# Editing a nanobody against ribosomal protein bS6

The target was bS6, a protein of the small ribosomal subunit, from Bacillota.

Target sequence: MKIEYETMFILNPEQDQEADEGILNSLKSLIEKLEGEVGEVEDWGVRRLAYEINKIKEGHYFLLKFKSGPRVIPELEHFFRVNDGVLRYLVTREKG

Starting nanobody (VHH): EVQLVESGGGLVQAGGSLRLSCVASGITISKDRLAWYRQPPGNERDWVATIYDTKATYADSVKGRFTVSRDNAKNTLYLQMNSLEPEDTATYYCWDHKNKIWGQGTLVTVSS

Modelled complex:
Amino acid sequence: MKIEYETMFILNPEQDQEADEGILNSLKSLIEKLEGEVGEVEDWGVRRLAYEINKIKEGHYFLLKFKSGPRVIPELEHFFRVNDGVLRYLVTREKG
Amino acid sequence: EVQLVESGGGLVQAGGSLRLSCVASGITISKDRLAWYRQPPGNERDWVATIYDTKATYADSVKGRFTVSRDNAKNTLYLQMNSLEPEDTATYYCWDHKNKIWGQGTLVTVSS
Repeated sequence: MKIEYETMFILNPEQDQEADEGILNSLKSLIEKLEGEVGEVEDWGVRRLAYEINKIKEGHYFLLKFKSGPRVIPELEHFFRVNDGVLRYLVTREKG
Repeated sequence: EVQLVESGGGLVQAGGSLRLSCVASGITISKDRLAWYRQPPGNERDWVATIYDTKATYADSVKGRFTVSRDNAKNTLYLQMNSLEPEDTATYYCWDHKNKIWGQGTLVTVSS
């Protein structure tokens, strides 16, 4: 049984398009490797952060929708935590 | 040399429409992640819309009223703005994420 999730994540706005795509592709691969289904990826542009992170005042916001079992979540959070390009993330279960 | 040039701004009454253009020169933007931002007078720059590949996303405040598109043959990004409201008044900028280039901006003024 698969659950509908959303993850919002904020990337360093100074990295280039290849770095962004690398992170996006790795996320998709991780989800698919654990038998999840990747849905929409939404690019929400560069926005001010609620407060600075290491002198960074803006972030590049993305939303990724996916369906998976709950075992994907710890792996996804680990990926976010170890990737230097990720400033913040939040994973939520869609209510439906 | 390498630049993005916006045009199509102007004065328009609320409820009206405008189409903004952003022409790239010195680079090809056909596959780039492109975006529109706007800076209302006396305020910070806000994200409006992004287009990448065939997908577009929009800020909630413009969704359903604005449409971003790209014409690769003309190396041009467009923003079609319908049902304009006074809060849409801003300088609109195009952004090429791959090349990290801003345009110079085009002023849109929406009168009530």

The site was largely acidic. It spanned a loop (Glu14 to Asp16), a helix bearing Gln17, Asp20 and Glu21, and strands including Glu40 to Arg48 and Glu58. Numbering is sequential along each chain, not an antibody scheme.

All structures and outcomes were computed, with each edit's effect inferred from a predicted complex rather than measured. Every edit was to the nanobody, and each variant was compared with the parent sequence, the best design up to that point.

## 1. Thr57Leu

Thr57 in CDR2 lay against target Glu42 and Asp43 and hydrogen-bonded to the Asp43 backbone. With leucine there, predicted affinity fell sharply. No reliable binding mode emerged, perhaps because leucine gave up the hydrogen bond without fitting the strand well enough to compensate.

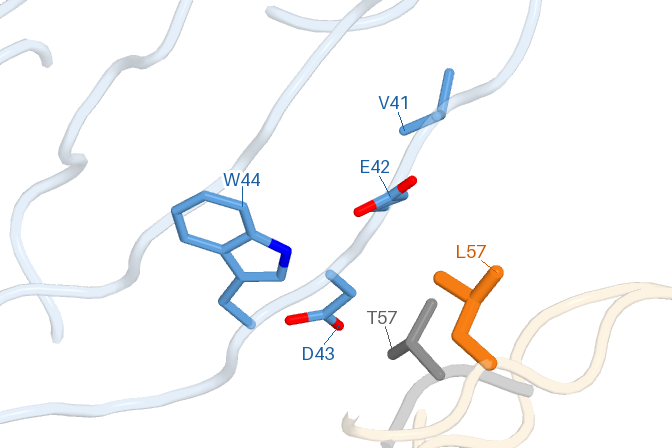
Thr57Leu beside target Val41 to Trp44, with the old side chain gray, the new one orange and target residues blue. Each close-up shows one of several predicted models, with close polar atoms joined by dashes; the text counts only contacts that most of the models share.

## 2. Tyr52Phe

Tyr52 in CDR2 touched target Glu21 and hydrogen-bonded to it. The phenylalanine variant ranked about level with the parent sequence and was not kept. The ring still met Glu21, suggesting that the hydroxyl's bond added little.

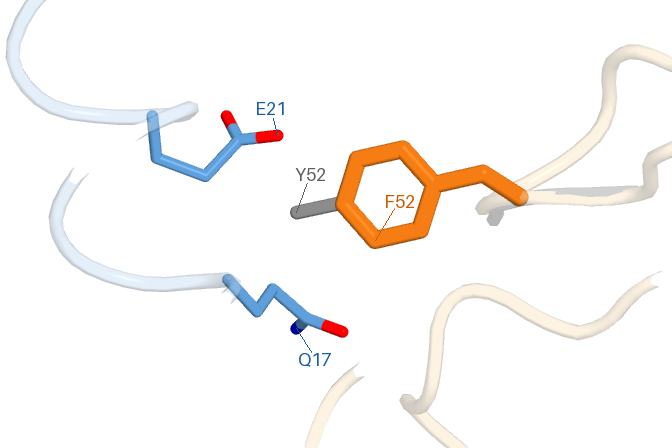
Tyr52Phe with target Gln17 and Glu21.

## 3. Thr57Trp

Tryptophan replaced the threonine that contacted target Glu42 and Asp43. Predicted affinity rose, and this became the parent sequence. Trp57 rested on both residues without the bond to the Asp43 backbone. Given leucine's result, a broad, flat ring probably suited the strand in a way that hydrophobicity alone did not.

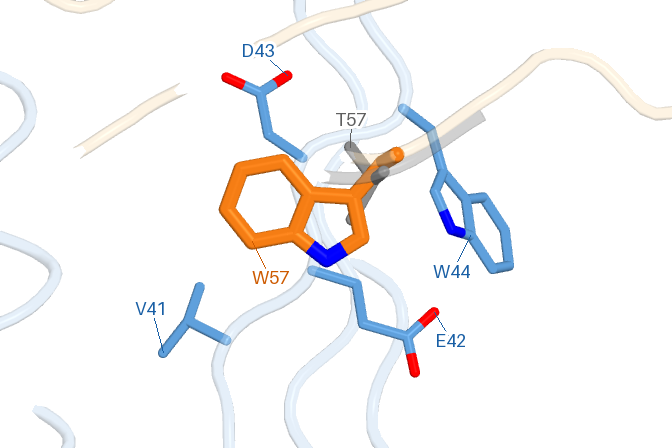
Thr57Trp against target Val41 to Trp44.

## 4. Asp32Asn

Asp32 in CDR1 only grazed target Gln17. Asparagine left the ranking essentially unchanged, so Asp32 stayed. Asn32 was equally peripheral, and although nanobody Lys98 gained a salt bridge to target Glu18, removing the charge brought no evident benefit.

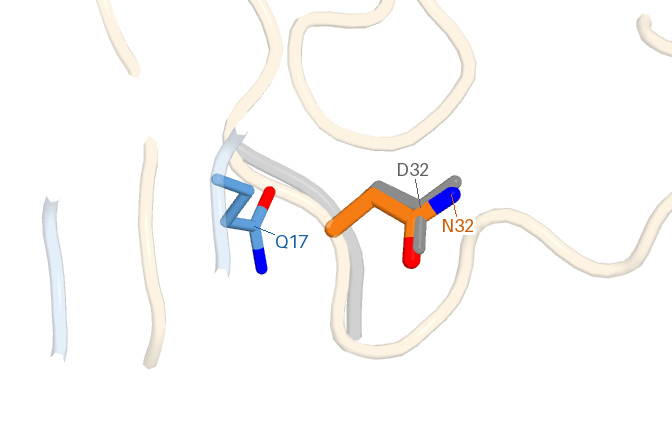
Asp32Asn near target Gln17.

## 5. Lys98Arg and Lys100Arg

In CDR3, Lys98 leaned on target Gln17, while Lys100 hydrogen-bonded to the backbone of target Pro13 and Gln15. The double arginine variant ranked higher, and both edits were carried forward.

Arg98 added a backbone hydrogen bond with Gln17 and a salt bridge to target Glu18. Arg100 kept the Gln15 bond and lay along target Glu14 and Asp16. Elsewhere, nanobody Arg45 paired with target Glu58, while nanobody Arg33 lost its salt bridge to target Glu21. Arginine's broad, hydrogen-donating tip plausibly suited the acidic surface, but neither edit can be credited alone.

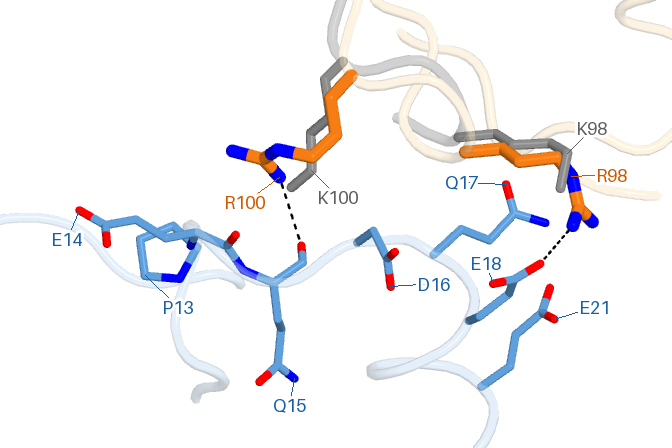
Lys98Arg and Lys100Arg with target Pro13 to Glu18 and Glu21.

## 6. Asp32Thr and Tyr52His

Asp32 sat at the fringe of target Gln17, and Tyr52 hydrogen-bonded to target Glu21. Editing both brought a large fall in predicted affinity. Thr32 remained marginal, His52 scarcely reached Glu21, and the Arg45 salt bridge and Arg98 backbone bond to the target disappeared. These wider losses may have mattered, but the responsible edit is unknown.

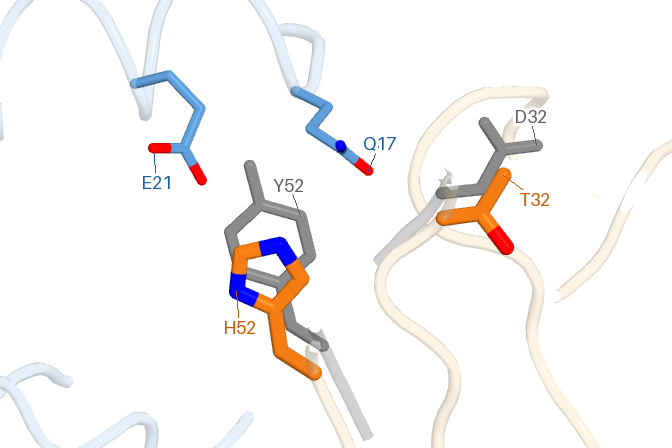
Asp32Thr and Tyr52His near target Gln17 and Glu21.

## 7. Trp57Thr

Trp57, lying over target Glu42 and Asp43, was returned to threonine. The variant ranked lower. The bond to the Asp43 backbone came back, but nanobody Trp47 lost contact with Asp43 and nanobody Arg45 with target Glu58. The ring again appeared to be worth more than threonine's hydrogen bond.

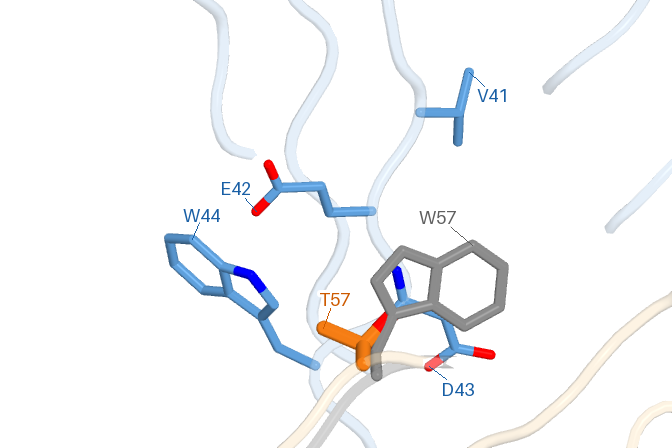
Trp57Thr beside target Val41 to Trp44.

## 8. Thr50Val

Thr50 in CDR2 rested against target Asp43. Valine has nearly the same shape, yet predicted affinity dropped steeply. Val50 still touched Asp43, nanobody Trp47 no longer did, and new salt bridges elsewhere did not compensate. The contacts explain little here, though a methyl in place of a hydroxyl may be unwelcome beside a carboxylate.

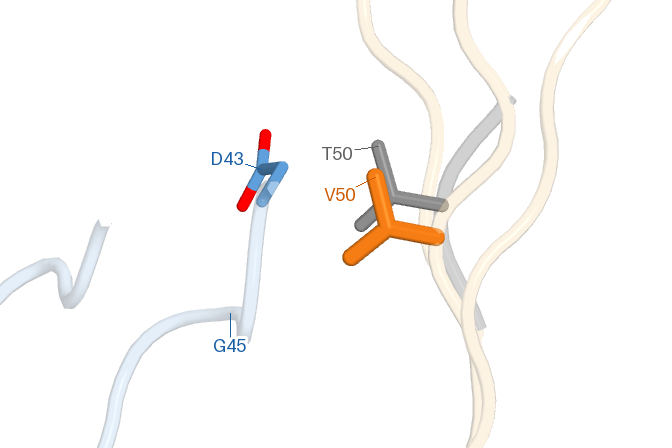
Thr50Val with target Asp43 and Gly45.

## 9. Asp32Glu

Asp32, in slight contact with target Gln17, was lengthened to glutamate. This ranked below the parent sequence. The new side chain was just as peripheral, but nanobody Arg45, Trp47 and His97 lost contacts with target Glu58, Asp43 and Asp16, respectively. A longer acid may have unsettled the fit on this acidic surface.

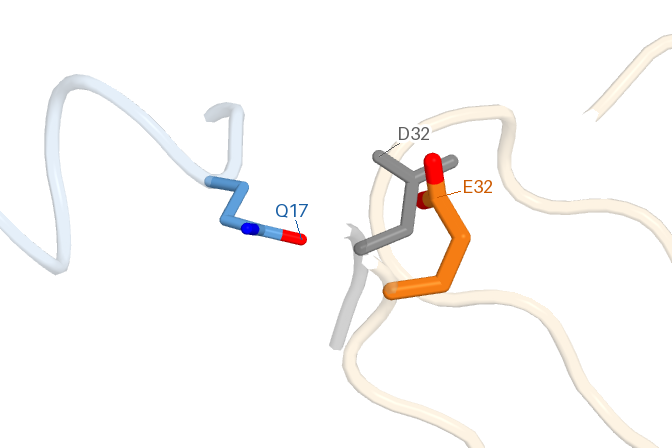
Asp32Glu near target Gln17.

## 10. Tyr52Val

Valine removed the ring and hydroxyl with which Tyr52 reached target Glu21. Predicted affinity held about steady, and tyrosine was retained. Val52 made no lasting target contact. Nanobody Trp57 gained a hydrogen bond to target Glu40, while nanobody Arg45 lost its salt bridge. As with phenylalanine, the Glu21 bond looked dispensable.

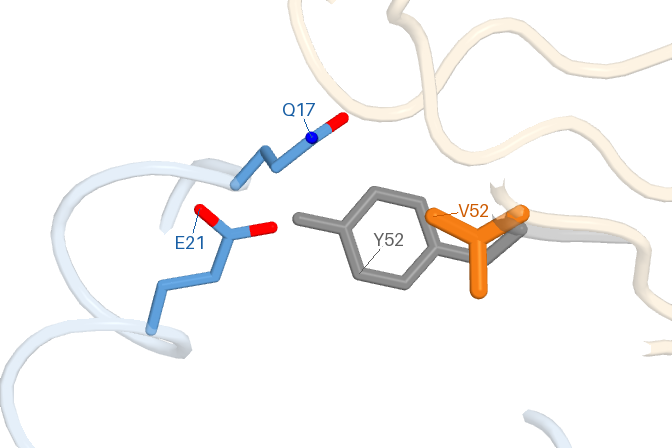
Tyr52Val with target Gln17 and Glu21.

## 11. Arg33Pro and Arg100His

Arg33 in CDR1 linked the target's helix and strand, with contact and a backbone hydrogen bond at Gln17 and a salt bridge to Asp43. Arg100 lay along target Glu14 to Asp16. The variant ranked far lower, and no dependable complex was predicted. Both edits removed positive charge, and proline also lacks a backbone NH, so several causes were possible.

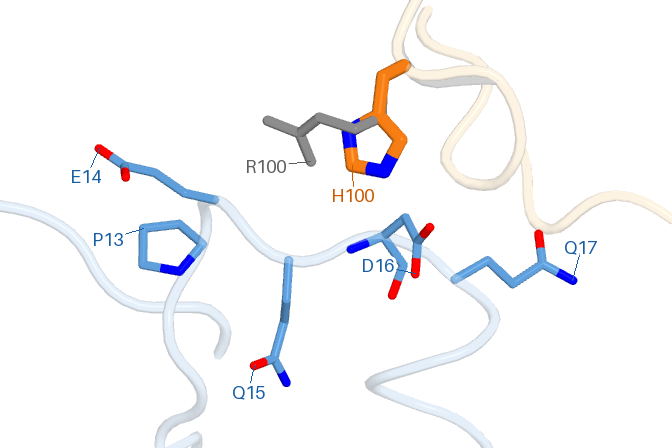
Arg100His, overlaid on the parent sequence's pose, with target Pro13 to Gln17.

## 12. Arg33Leu and Arg100Phe

Hydrophobic residues replaced Arg33, which engaged target Gln17 and Asp43, and Arg100, which engaged the target loop. Predicted affinity fell heavily. The binding mode was again uncertain. Nonpolar side chains probably served this charged site poorly, although the two edits could not be separated.

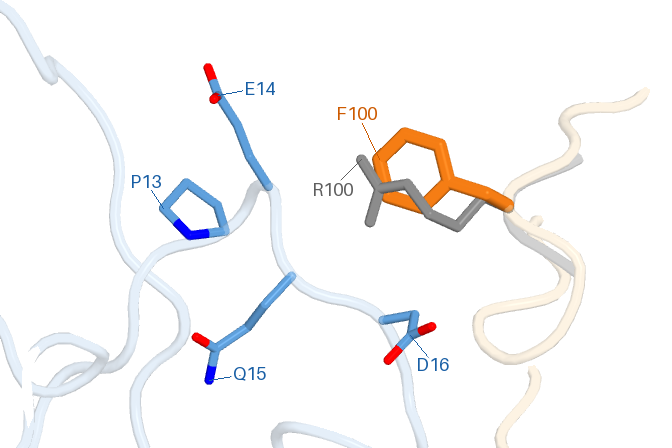
Arg100Phe, overlaid on the parent sequence's pose, with target Pro13 to Asp16.

## 13. Asp32Glu and Tyr52Leu

Asp32 brushed target Gln17, and Tyr52 bonded to target Glu21. Together, the replacements ranked lower. Neither new residue held a steady target contact, and nanobody Arg33 lost its backbone bond with Gln17 while gaining a salt bridge to Glu21. Asp32Glu had ranked lower alone, so it may account for the decline.

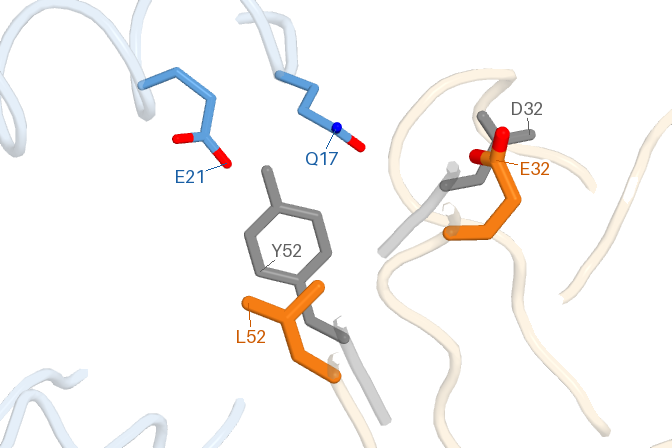
Asp32Glu and Tyr52Leu near target Gln17 and Glu21.

## 14. Asp32Ser and His97Gln

Asp32 bordered target Gln17, while His97 in CDR3 touched target Asp16 and Gln17 and hydrogen-bonded to target Asp20. Predicted affinity rose, making this the new parent sequence.

Ser32 stayed peripheral. Gln97 kept the Gln17 contact and Asp20 bond but left Asp16, and nanobody Tyr52 settled against target Glu21 again. A small neutral residue at 32 or a flexible amide at 97 may have eased the fit. Charge removal alone seems insufficient, since Asp32Asn had changed little.

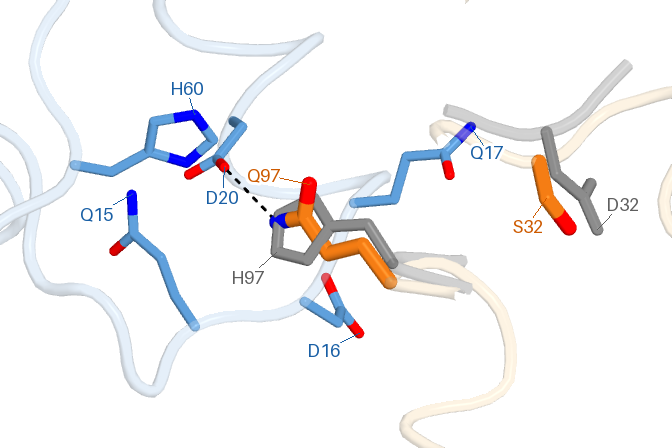
Asp32Ser and His97Gln with target Gln15 to Gln17, Asp20 and His60.

## 15. Lys31Ile and Tyr52Ile

Lys31 in CDR1 made a backbone hydrogen bond with target Gln17, and Tyr52 touched target Glu21. With both changed to isoleucine, the design ranked far lower. No trustworthy arrangement was found. Position 52 had tolerated the similar valine, which casts suspicion on Lys31Ile, through lost charge or altered loop shape, without isolating it.

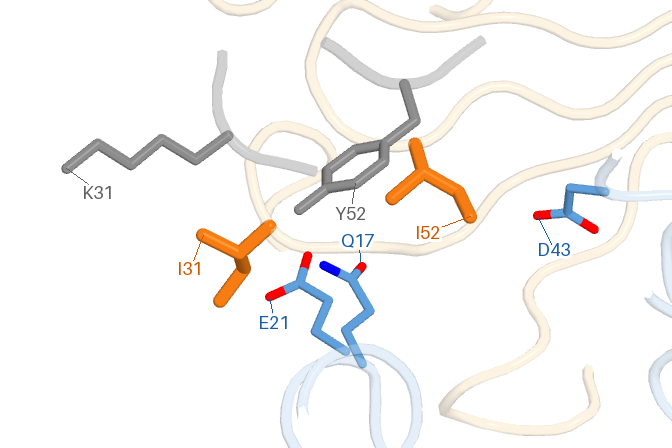
Lys31Ile and Tyr52Ile with target Gln17, Glu21 and Asp43.

## 16. Arg33Gln

Arg33, spanning target Gln17 and Asp43, was replaced by glutamine alone. Predicted affinity fell sharply, and the complex could not be placed with confidence. Glutamine is polar but shorter and uncharged, so arginine's reach and salt bridge were probably important. Losing Arg33 could also explain variants 11 and 12.

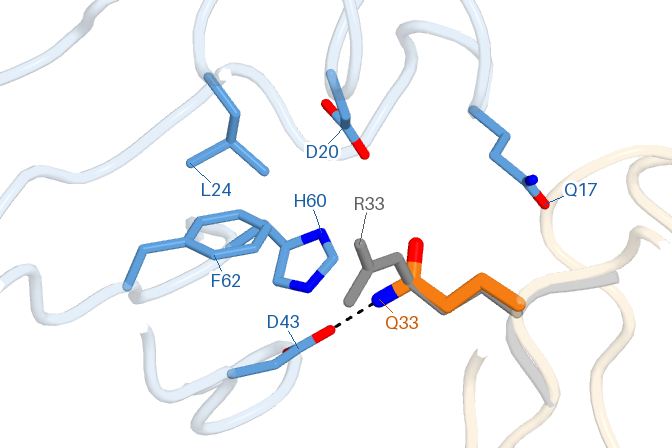
Arg33Gln with target Gln17, Asp20, Leu24, Asp43, His60 and Phe62.

## 17. Gln97Glu and Arg100Ile

Gln97 touched target Gln17 and bonded to target Asp20, while Arg100 bonded to the target Glu14 backbone and touched Asp16. The ranking barely moved, and neither edit was adopted. Glu97 contacted Asp16 and Gln17 but put a like charge near Asp20, and Ile100 kept only the Asp16 contact. The contacts do not explain this tolerance, which suggests that Arg100 was not essential.

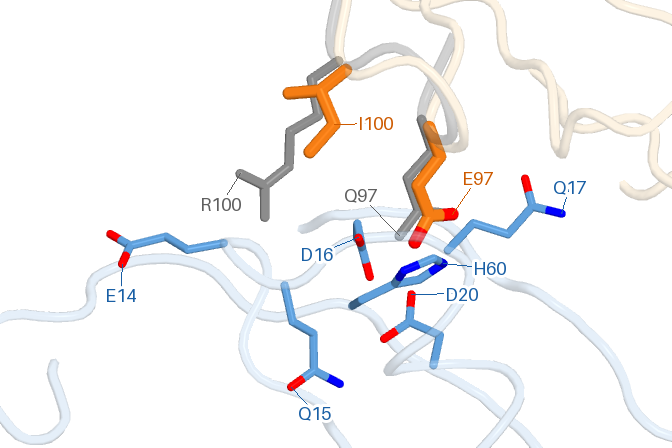
Gln97Glu and Arg100Ile with target Glu14 to Gln17, Asp20 and His60.

## 18. Arg98Tyr

Arg98 lay against target Gln17 and made a backbone hydrogen bond with it. Tyrosine lowered predicted affinity. Tyr98 touched target Asp16, Gln17 and Asp20 and bonded to Asp20, but nanobody Lys31 and Arg33 lost their backbone bonds with Gln17. The new contacts apparently did not repay the lost charge and the looser hold on Gln17.

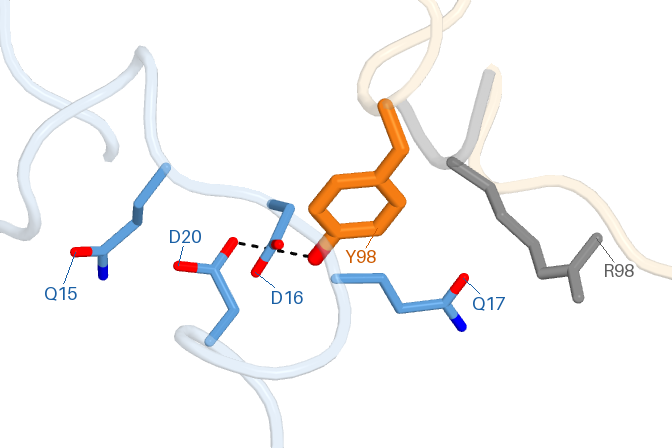
Arg98Tyr with target Gln15 to Gln17 and Asp20.

## The final design

Variant 14 was the best overall, carrying Asp32Ser, Thr57Trp, His97Gln, Lys98Arg and Lys100Arg. It ranked far above the starting nanobody, with a confidently predicted interface.

Final sequence: EVQLVESGGGLVQAGGSLRLSCVASGITISKSRLAWYRQPPGNERDWVATIYDTKAWYADSVKGRFTVSRDNAKNTLYLQMNSLEPEDTATYYCWDQRNRIWGQGTLVTVSS

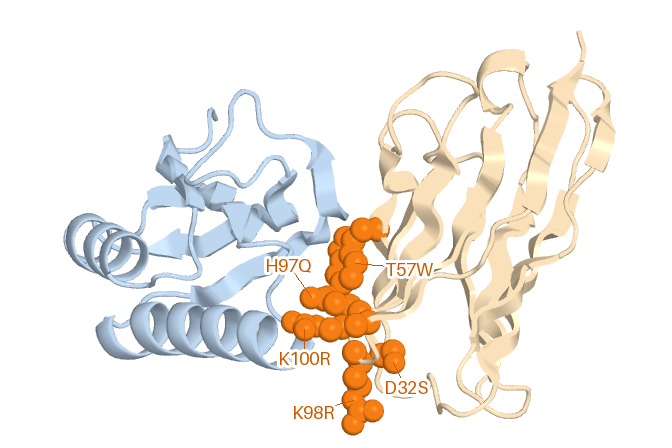
The final complex, with the target pale blue, the nanobody pale orange and side chains that differ from the start as orange spheres.

## What this target wants from a binder

The predictions favored a binder that held both the target's helix and its strands. Nanobody Arg33 joined them, contacting target Gln17 and pairing with target Asp43, and every variant lacking it ranked far lower. Nanobody Lys31 and Arg98 also made backbone bonds with Gln17, while Gln97 bonded to target Asp20. Arginines at 98 and 100 were favored as a pair, though 100 appeared more forgiving.

Along the strands, the predictions favored tryptophan at nanobody position 57, over target Glu42 and Asp43, and a small polar threonine at 50. Nanobody Tyr37 and Trp47 covered target Asp43 to Val46, and nanobody Glu44, Arg45 and Lys55 paired with target Arg48, Glu58 and Glu40, respectively, though none of these was edited.

Position 52 tolerated phenylalanine or valine, and position 32 accepted asparagine or, alongside Gln97, serine. The predictions argued against replacing Arg33, and against leucine at 57, valine at 50, glutamate at 32 and tyrosine at 98. They also gave reason for caution over isoleucine at 31.